Engineer: The site we are considering on cysteine proteinase inhibitor 3, from Pentapetalae, mixes greasy and aromatic side chains with charged ones. How can a nanobody cover the nonpolar surface without leaving charges buried and unpaired?

The target sequence is: MESKTFWIVTLLLCGTIQLAICRSEEKSTEKTMMLGGVHDLRGNQNSGEIESLARFAIQEHNKQQNKILEFKKIVKAREQVVAGTMYHLTLEAKEGDQTKNFEAKVWVKPWMNFKQLQEFKESSS

The starting nanobody is: QVQLQESGGGSVQAGGSLKLSCAASGRTSGIALMGWFRQAPGQDREFVATISWGGSTDYADSVKGRFTISRDNAKNTGYLQMNSLKPEDTAVYYCAAIEFLGGGALRYKIYWGQGTQVTVSS

Analyst: Every structure and binding effect here is a computational prediction, with no experiment behind it. Numbering runs sequentially along each chain rather than by an antibody scheme. Each trial is compared with the reference, the best design so far.

Engineer: What does S56A do? The binder's Ser56, in CDR2, rests against target Val82.

Analyst: It is predicted to be tolerated, leaving the reference unchanged. Alanine keeps the Val82 contact, so the hydroxyl seems dispensable in this pose.

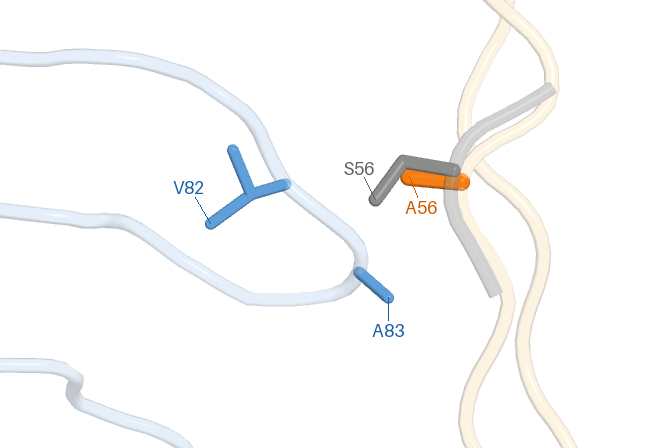
S56A is shown by target Val82 and Ala83, with the old side chain gray, the new one orange and target residues blue. In every panel, a dashed line is a polar contact in that particular model; the text goes by what most predictions agree on, which may be fewer bonds.

Engineer: And G104H? Gly104, in CDR3, grazes target Arg42, Glu79, Thr85 and Tyr87.

Analyst: Expected affinity hardly changes, so it is not kept. Histidine reaches target Leu41, apparently for no net gain.

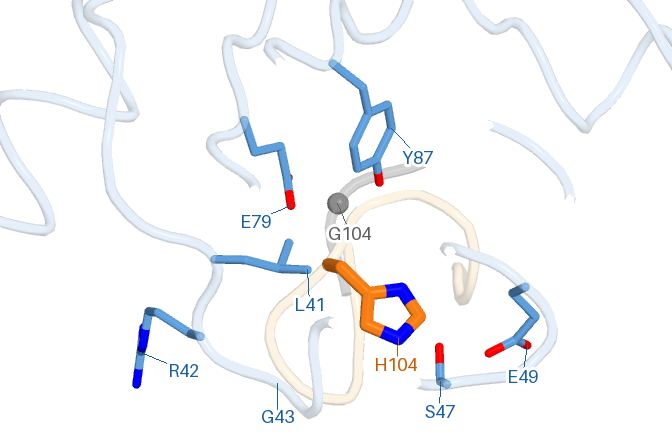
G104H is shown with target residues including Leu41, Arg42 and Tyr87.

Engineer: What about S29Q, in CDR1, where serine brushes target Glu30 and Met34?

Analyst: It is predicted to be neutral and is set aside. Glutamine finds no lasting partner, suggesting a peripheral position.

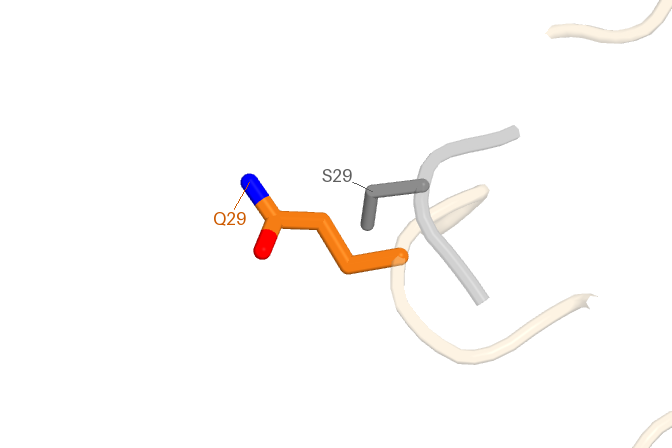
S29Q is shown with no target residue near enough to draw.

Engineer: S56V returns to the serine beside target Val82. How does it fare?

Analyst: Predicted binding is about the same, and serine stays. Valine also meets Val82, so several small side chains seem to fit.

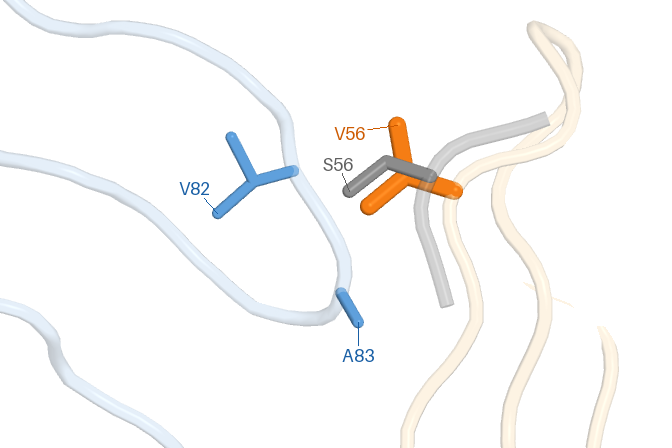
S56V is shown beside target Val82 and Ala83.

Engineer: And G104Q, at the glycine lying loosely by target Arg42 and Tyr87?

Analyst: That is expected to reduce affinity, and no reliable pose emerges. Histidine was tolerated, so bulk alone cannot explain it, and the cause is unclear.

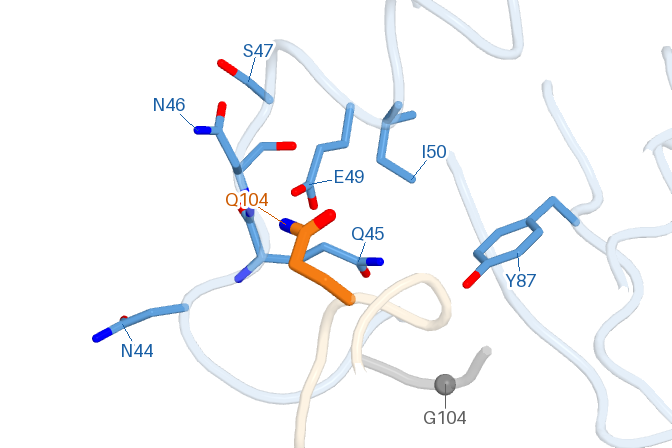
G104Q is laid onto the earlier pose near target Gln45, Glu49 and Tyr87.

Engineer: G54A/D58H/G102S alters CDR2 and CDR3. Gly54 shares a backbone hydrogen bond with target Met34, Asp58 lies against Trp107 and forms a salt bridge with Lys109, and Gly102 skims Arg42.

Analyst: The combination is predicted to be severely damaging, with no dependable placement on the target. Losing the salt bridge could be responsible, but so could restricting either glycine.

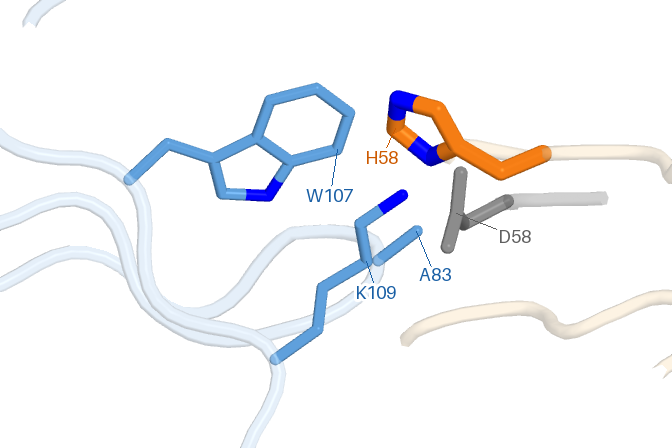
D58H is shown with target Ala83, Trp107 and Lys109.

Engineer: What of W53R? This CDR2 tryptophan covers target Met34 and Leu35.

Analyst: The variant is predicted to bind more tightly and becomes the reference. Arginine still lies along Met34, but the Leu35 contact and Gly54's hydrogen bond disappear. These contacts do not explain the gain.

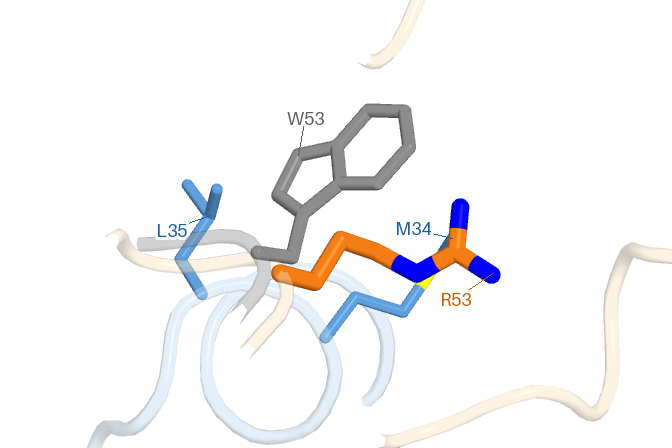
W53R is shown beside target Met34 and Leu35.

Engineer: How about F100N/A105I/Y108H, all in CDR3? Phe100 touches target Val81 and Trp111, Ala105's backbone hydrogen-bonds to Tyr87, and Tyr108 sits against Pro110 and Trp111.

Analyst: Together they are expected to hurt, so they are dropped. Ile105 keeps the hydrogen bond and settles against target Leu53, Tyr87 and Val108, but Asn100 and His108 both let go of Trp111. Despite some repacking elsewhere, poorer aromatic cover of that tryptophan may be the cost, though no mutation is isolated.

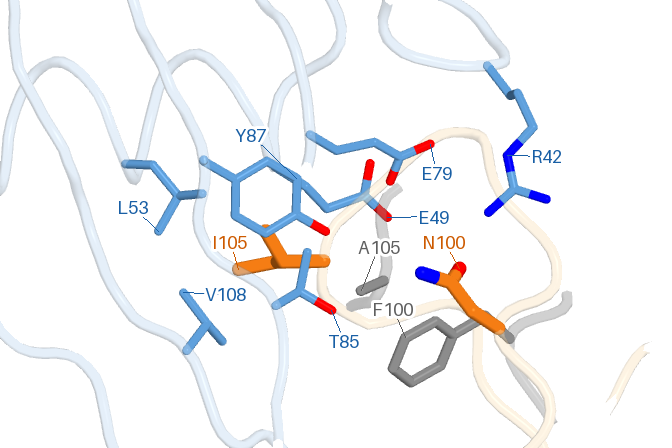
A105I and F100N are shown with target residues including Leu53, Thr85 and Tyr87.

Engineer: And Y108I alone, replacing the ring against target Pro110 and Trp111?

Analyst: Much weaker binding is predicted, without a trustworthy pose. Being hydrophobic seems insufficient here, perhaps because a branched chain cannot match tyrosine's broad, flat face.

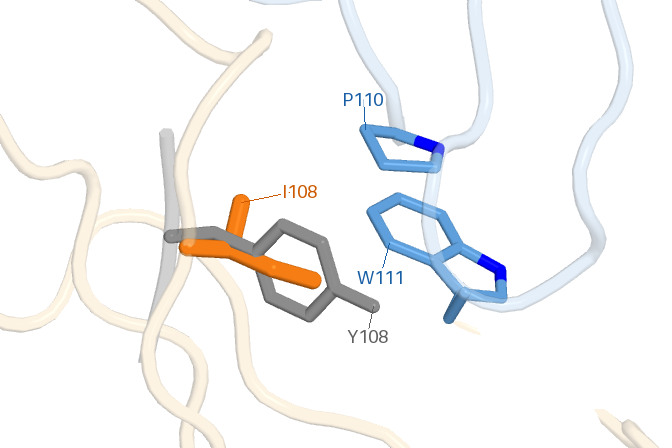
Y108I is shown by target Pro110 and Trp111.

Engineer: What does T50D do? Thr50, in CDR2, makes only glancing contact with target Ala83 and Trp111.

Analyst: It is expected to enhance affinity greatly and joins Arg53 in the reference. Asp50 forms a salt bridge with target Lys109. Binder Phe37 also gains target Met112, and Ser56 hydrogen-bonds to Ala83's backbone, while Ala105 loses its bond to Tyr87. The likely main benefit is a carboxylate placed beside a positive charge, where neutral threonine did little.

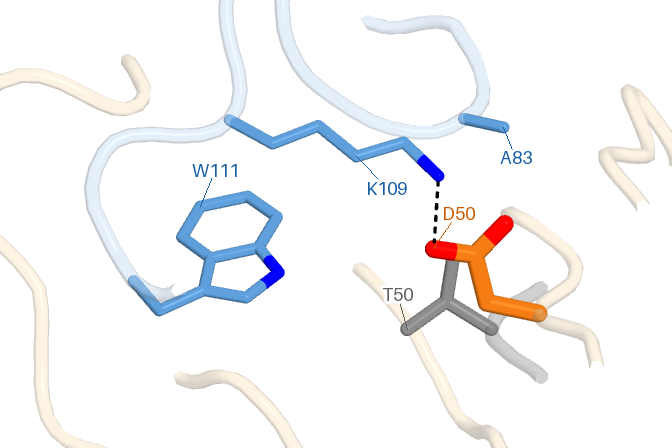
T50D is shown with target Ala83, Lys109 and Trp111.

Engineer: And A105P? Ala105 now touches target Pro110 and Trp111, and its backbone hydrogen-bonds to Thr85.

Analyst: It is predicted to be strongly damaging and is not adopted. The pose shifts, putting proline against target Glu49 and Tyr87. Gly103 and Gly104 gain backbone hydrogen bonds to target Glu79 and Tyr87, while Leu106 leaves Tyr87. Proline restricts the backbone, and the rearranged loop may fit poorly with these particular neighbors.

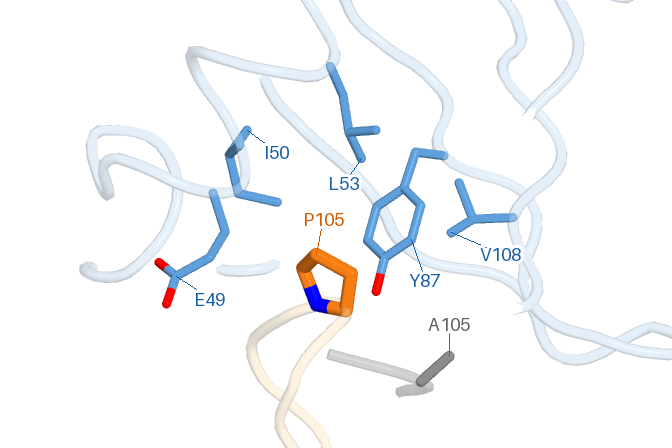
A105P is shown near target Glu49, Leu53 and Tyr87, with the old binder laid onto the new pose.

Engineer: What about R53W/F100L/A105P? Arg53 touches target Met34, Phe100 meets Val81 and Trp111, and Ala105 lies by Thr85, Pro110 and Trp111.

Analyst: This set is predicted to be advantageous and becomes the reference, retaining Asp50. Trp53 recovers target Leu35, Leu100 keeps Val81 and Trp111, and Pro105 meets Glu49, Tyr87 and now Leu53. The Gly103 and Gly104 hydrogen bonds reappear. Proline alone was expected to hurt, so context matters. Perhaps the smaller leucine lets the loop settle, but its effect cannot be separated from tryptophan's.

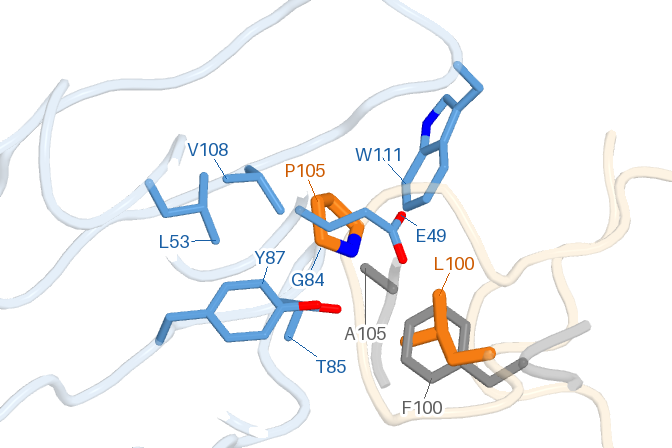
A105P and F100L are shown near target Leu53, Tyr87 and Trp111, with the old binder laid onto the new pose.

Engineer: How does S52T fare? Ser52, in CDR2, lightly touches target Val81, Val82 and Ala83.

Analyst: A large loss of affinity is expected, and no convincing pose is found. The extra methyl may crowd this spot, since light contact need not mean spare room.

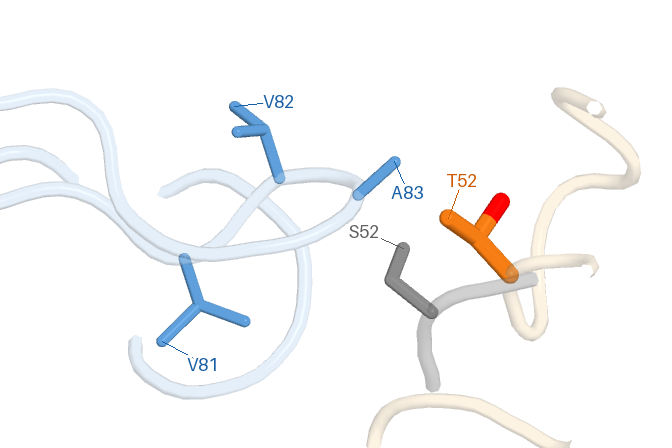
S52T is shown beside target Val81, Val82 and Ala83.

Engineer: And G54Q/G102Y/P105H? Gly54 brushes target Met34 and Leu35, Gly102 grazes Arg42 and Glu79, and Pro105 nestles against Glu49, Leu53 and Tyr87.

Analyst: They are expected to hurt badly, leaving the pose uncertain. Replacing glycines and a proline probably disturbs loop shape, but blame cannot be divided.

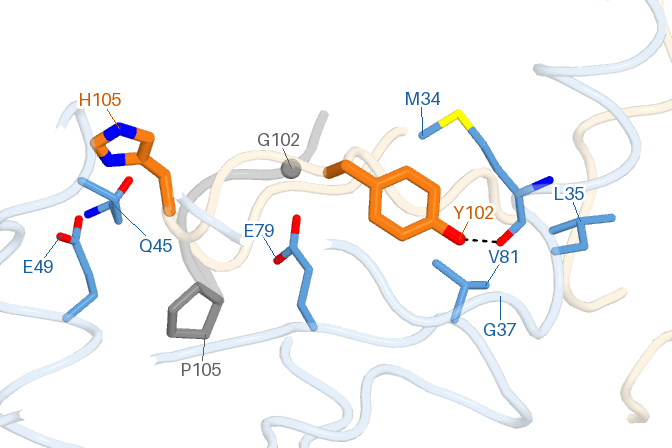
G102Y and P105H are shown with target residues including Met34, Glu49 and Glu79.

Engineer: What about Y108D, at the tyrosine against target Pro110 and Trp111?

Analyst: It is predicted to bind far more weakly, again without a reliable pose. Like isoleucine, aspartate lacks the ring, and it would also bring a charge to a nonpolar surface.

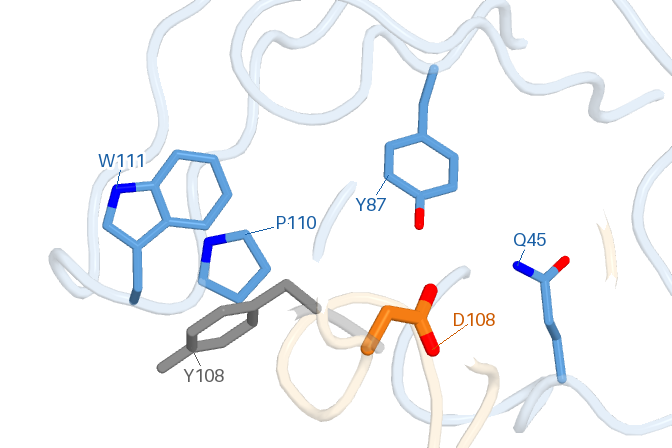
Y108D is shown with target Gln45, Tyr87, Pro110 and Trp111.

Engineer: And L33R/G102E/Y108Q? Leu33, in CDR1, contacts target Ala83 and Trp111, Gly102 skims Arg42 and Glu79, and Tyr108 covers Pro110 and Trp111.

Analyst: This is expected to reduce affinity sharply, and the binder cannot be placed with confidence. Polar replacements around Trp111 are plausible culprits, though Glu102 could contribute.

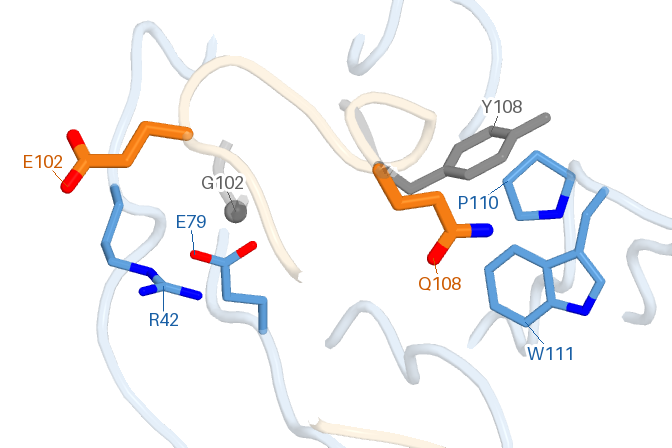
Y108Q and G102E are laid onto the earlier pose near target Arg42, Glu79, Pro110 and Trp111.

Engineer: What does G103D do? Gly103's backbone hydrogen-bonds to target Glu79.

Analyst: It is predicted to be tolerated, without displacing the reference. Aspartate gives up that bond and only grazes target Arg42 and Gly43. Leu106 takes over the Tyr87 hydrogen bond from Gly104 and the Leu53 contact from Pro105, so the loop seems to trade comparable interactions.

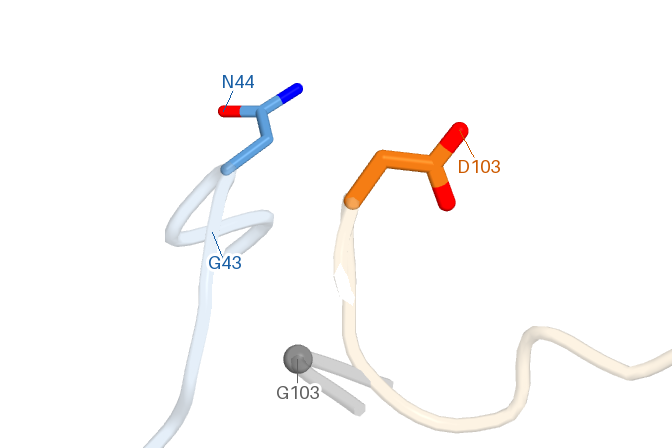
G103D is shown by target Gly43 and Asn44, with the old binder laid onto the new pose.

Engineer: Which design comes out best overall?

Analyst: The one carrying T50D/F100L/A105P, with position 53 back to tryptophan. It is predicted to bind far more tightly than the start, through a confidently modelled interface.

Its sequence is: QVQLQESGGGSVQAGGSLKLSCAASGRTSGIALMGWFRQAPGQDREFVADISWGGSTDYADSVKGRFTISRDNAKNTGYLQMNSLKPEDTAVYYCAAIELLGGGPLRYKIYWGQGTQVTVSS

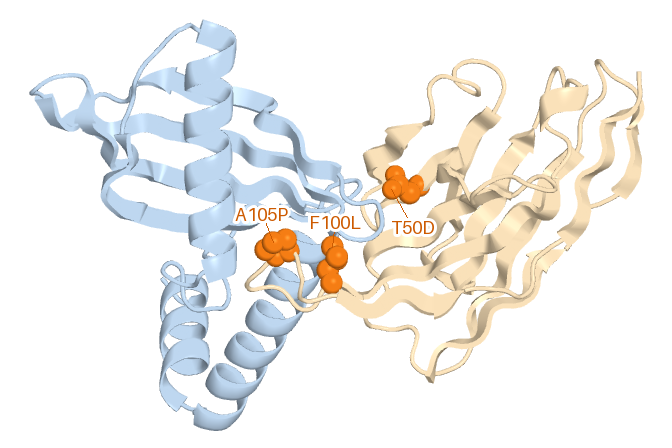
The final complex shows the target in pale blue, the binder in pale orange and side chains differing from the start as orange spheres.

Engineer: So what does this target want from a binder?

Analyst: The predictions favor nonpolar cover for target Trp111, supplied by binder Leu33, Ile98, Leu100, Ile110 and Tyr108, whose ring also covers Pro110. They favor acidic partners for target Lys109 at binder positions 50 and 58, with Asp50 the clearest single gain. Framework Phe47 meets target Met112, and a long or broad side chain at 53 meets Met34. Pro105 suits the patch of target Glu49, Leu53 and Tyr87, but was favored only alongside Leu100 and Trp53.

Binder positions 29, 56 and 103 appear forgiving of the changes tried. The predictions argue against replacing Tyr108 with a nonaromatic residue, branching at Ser52 or placing glutamine at 104. Leu33 and the glycines at 54 and 102 also look safer left alone, although that evidence comes only from combined mutations.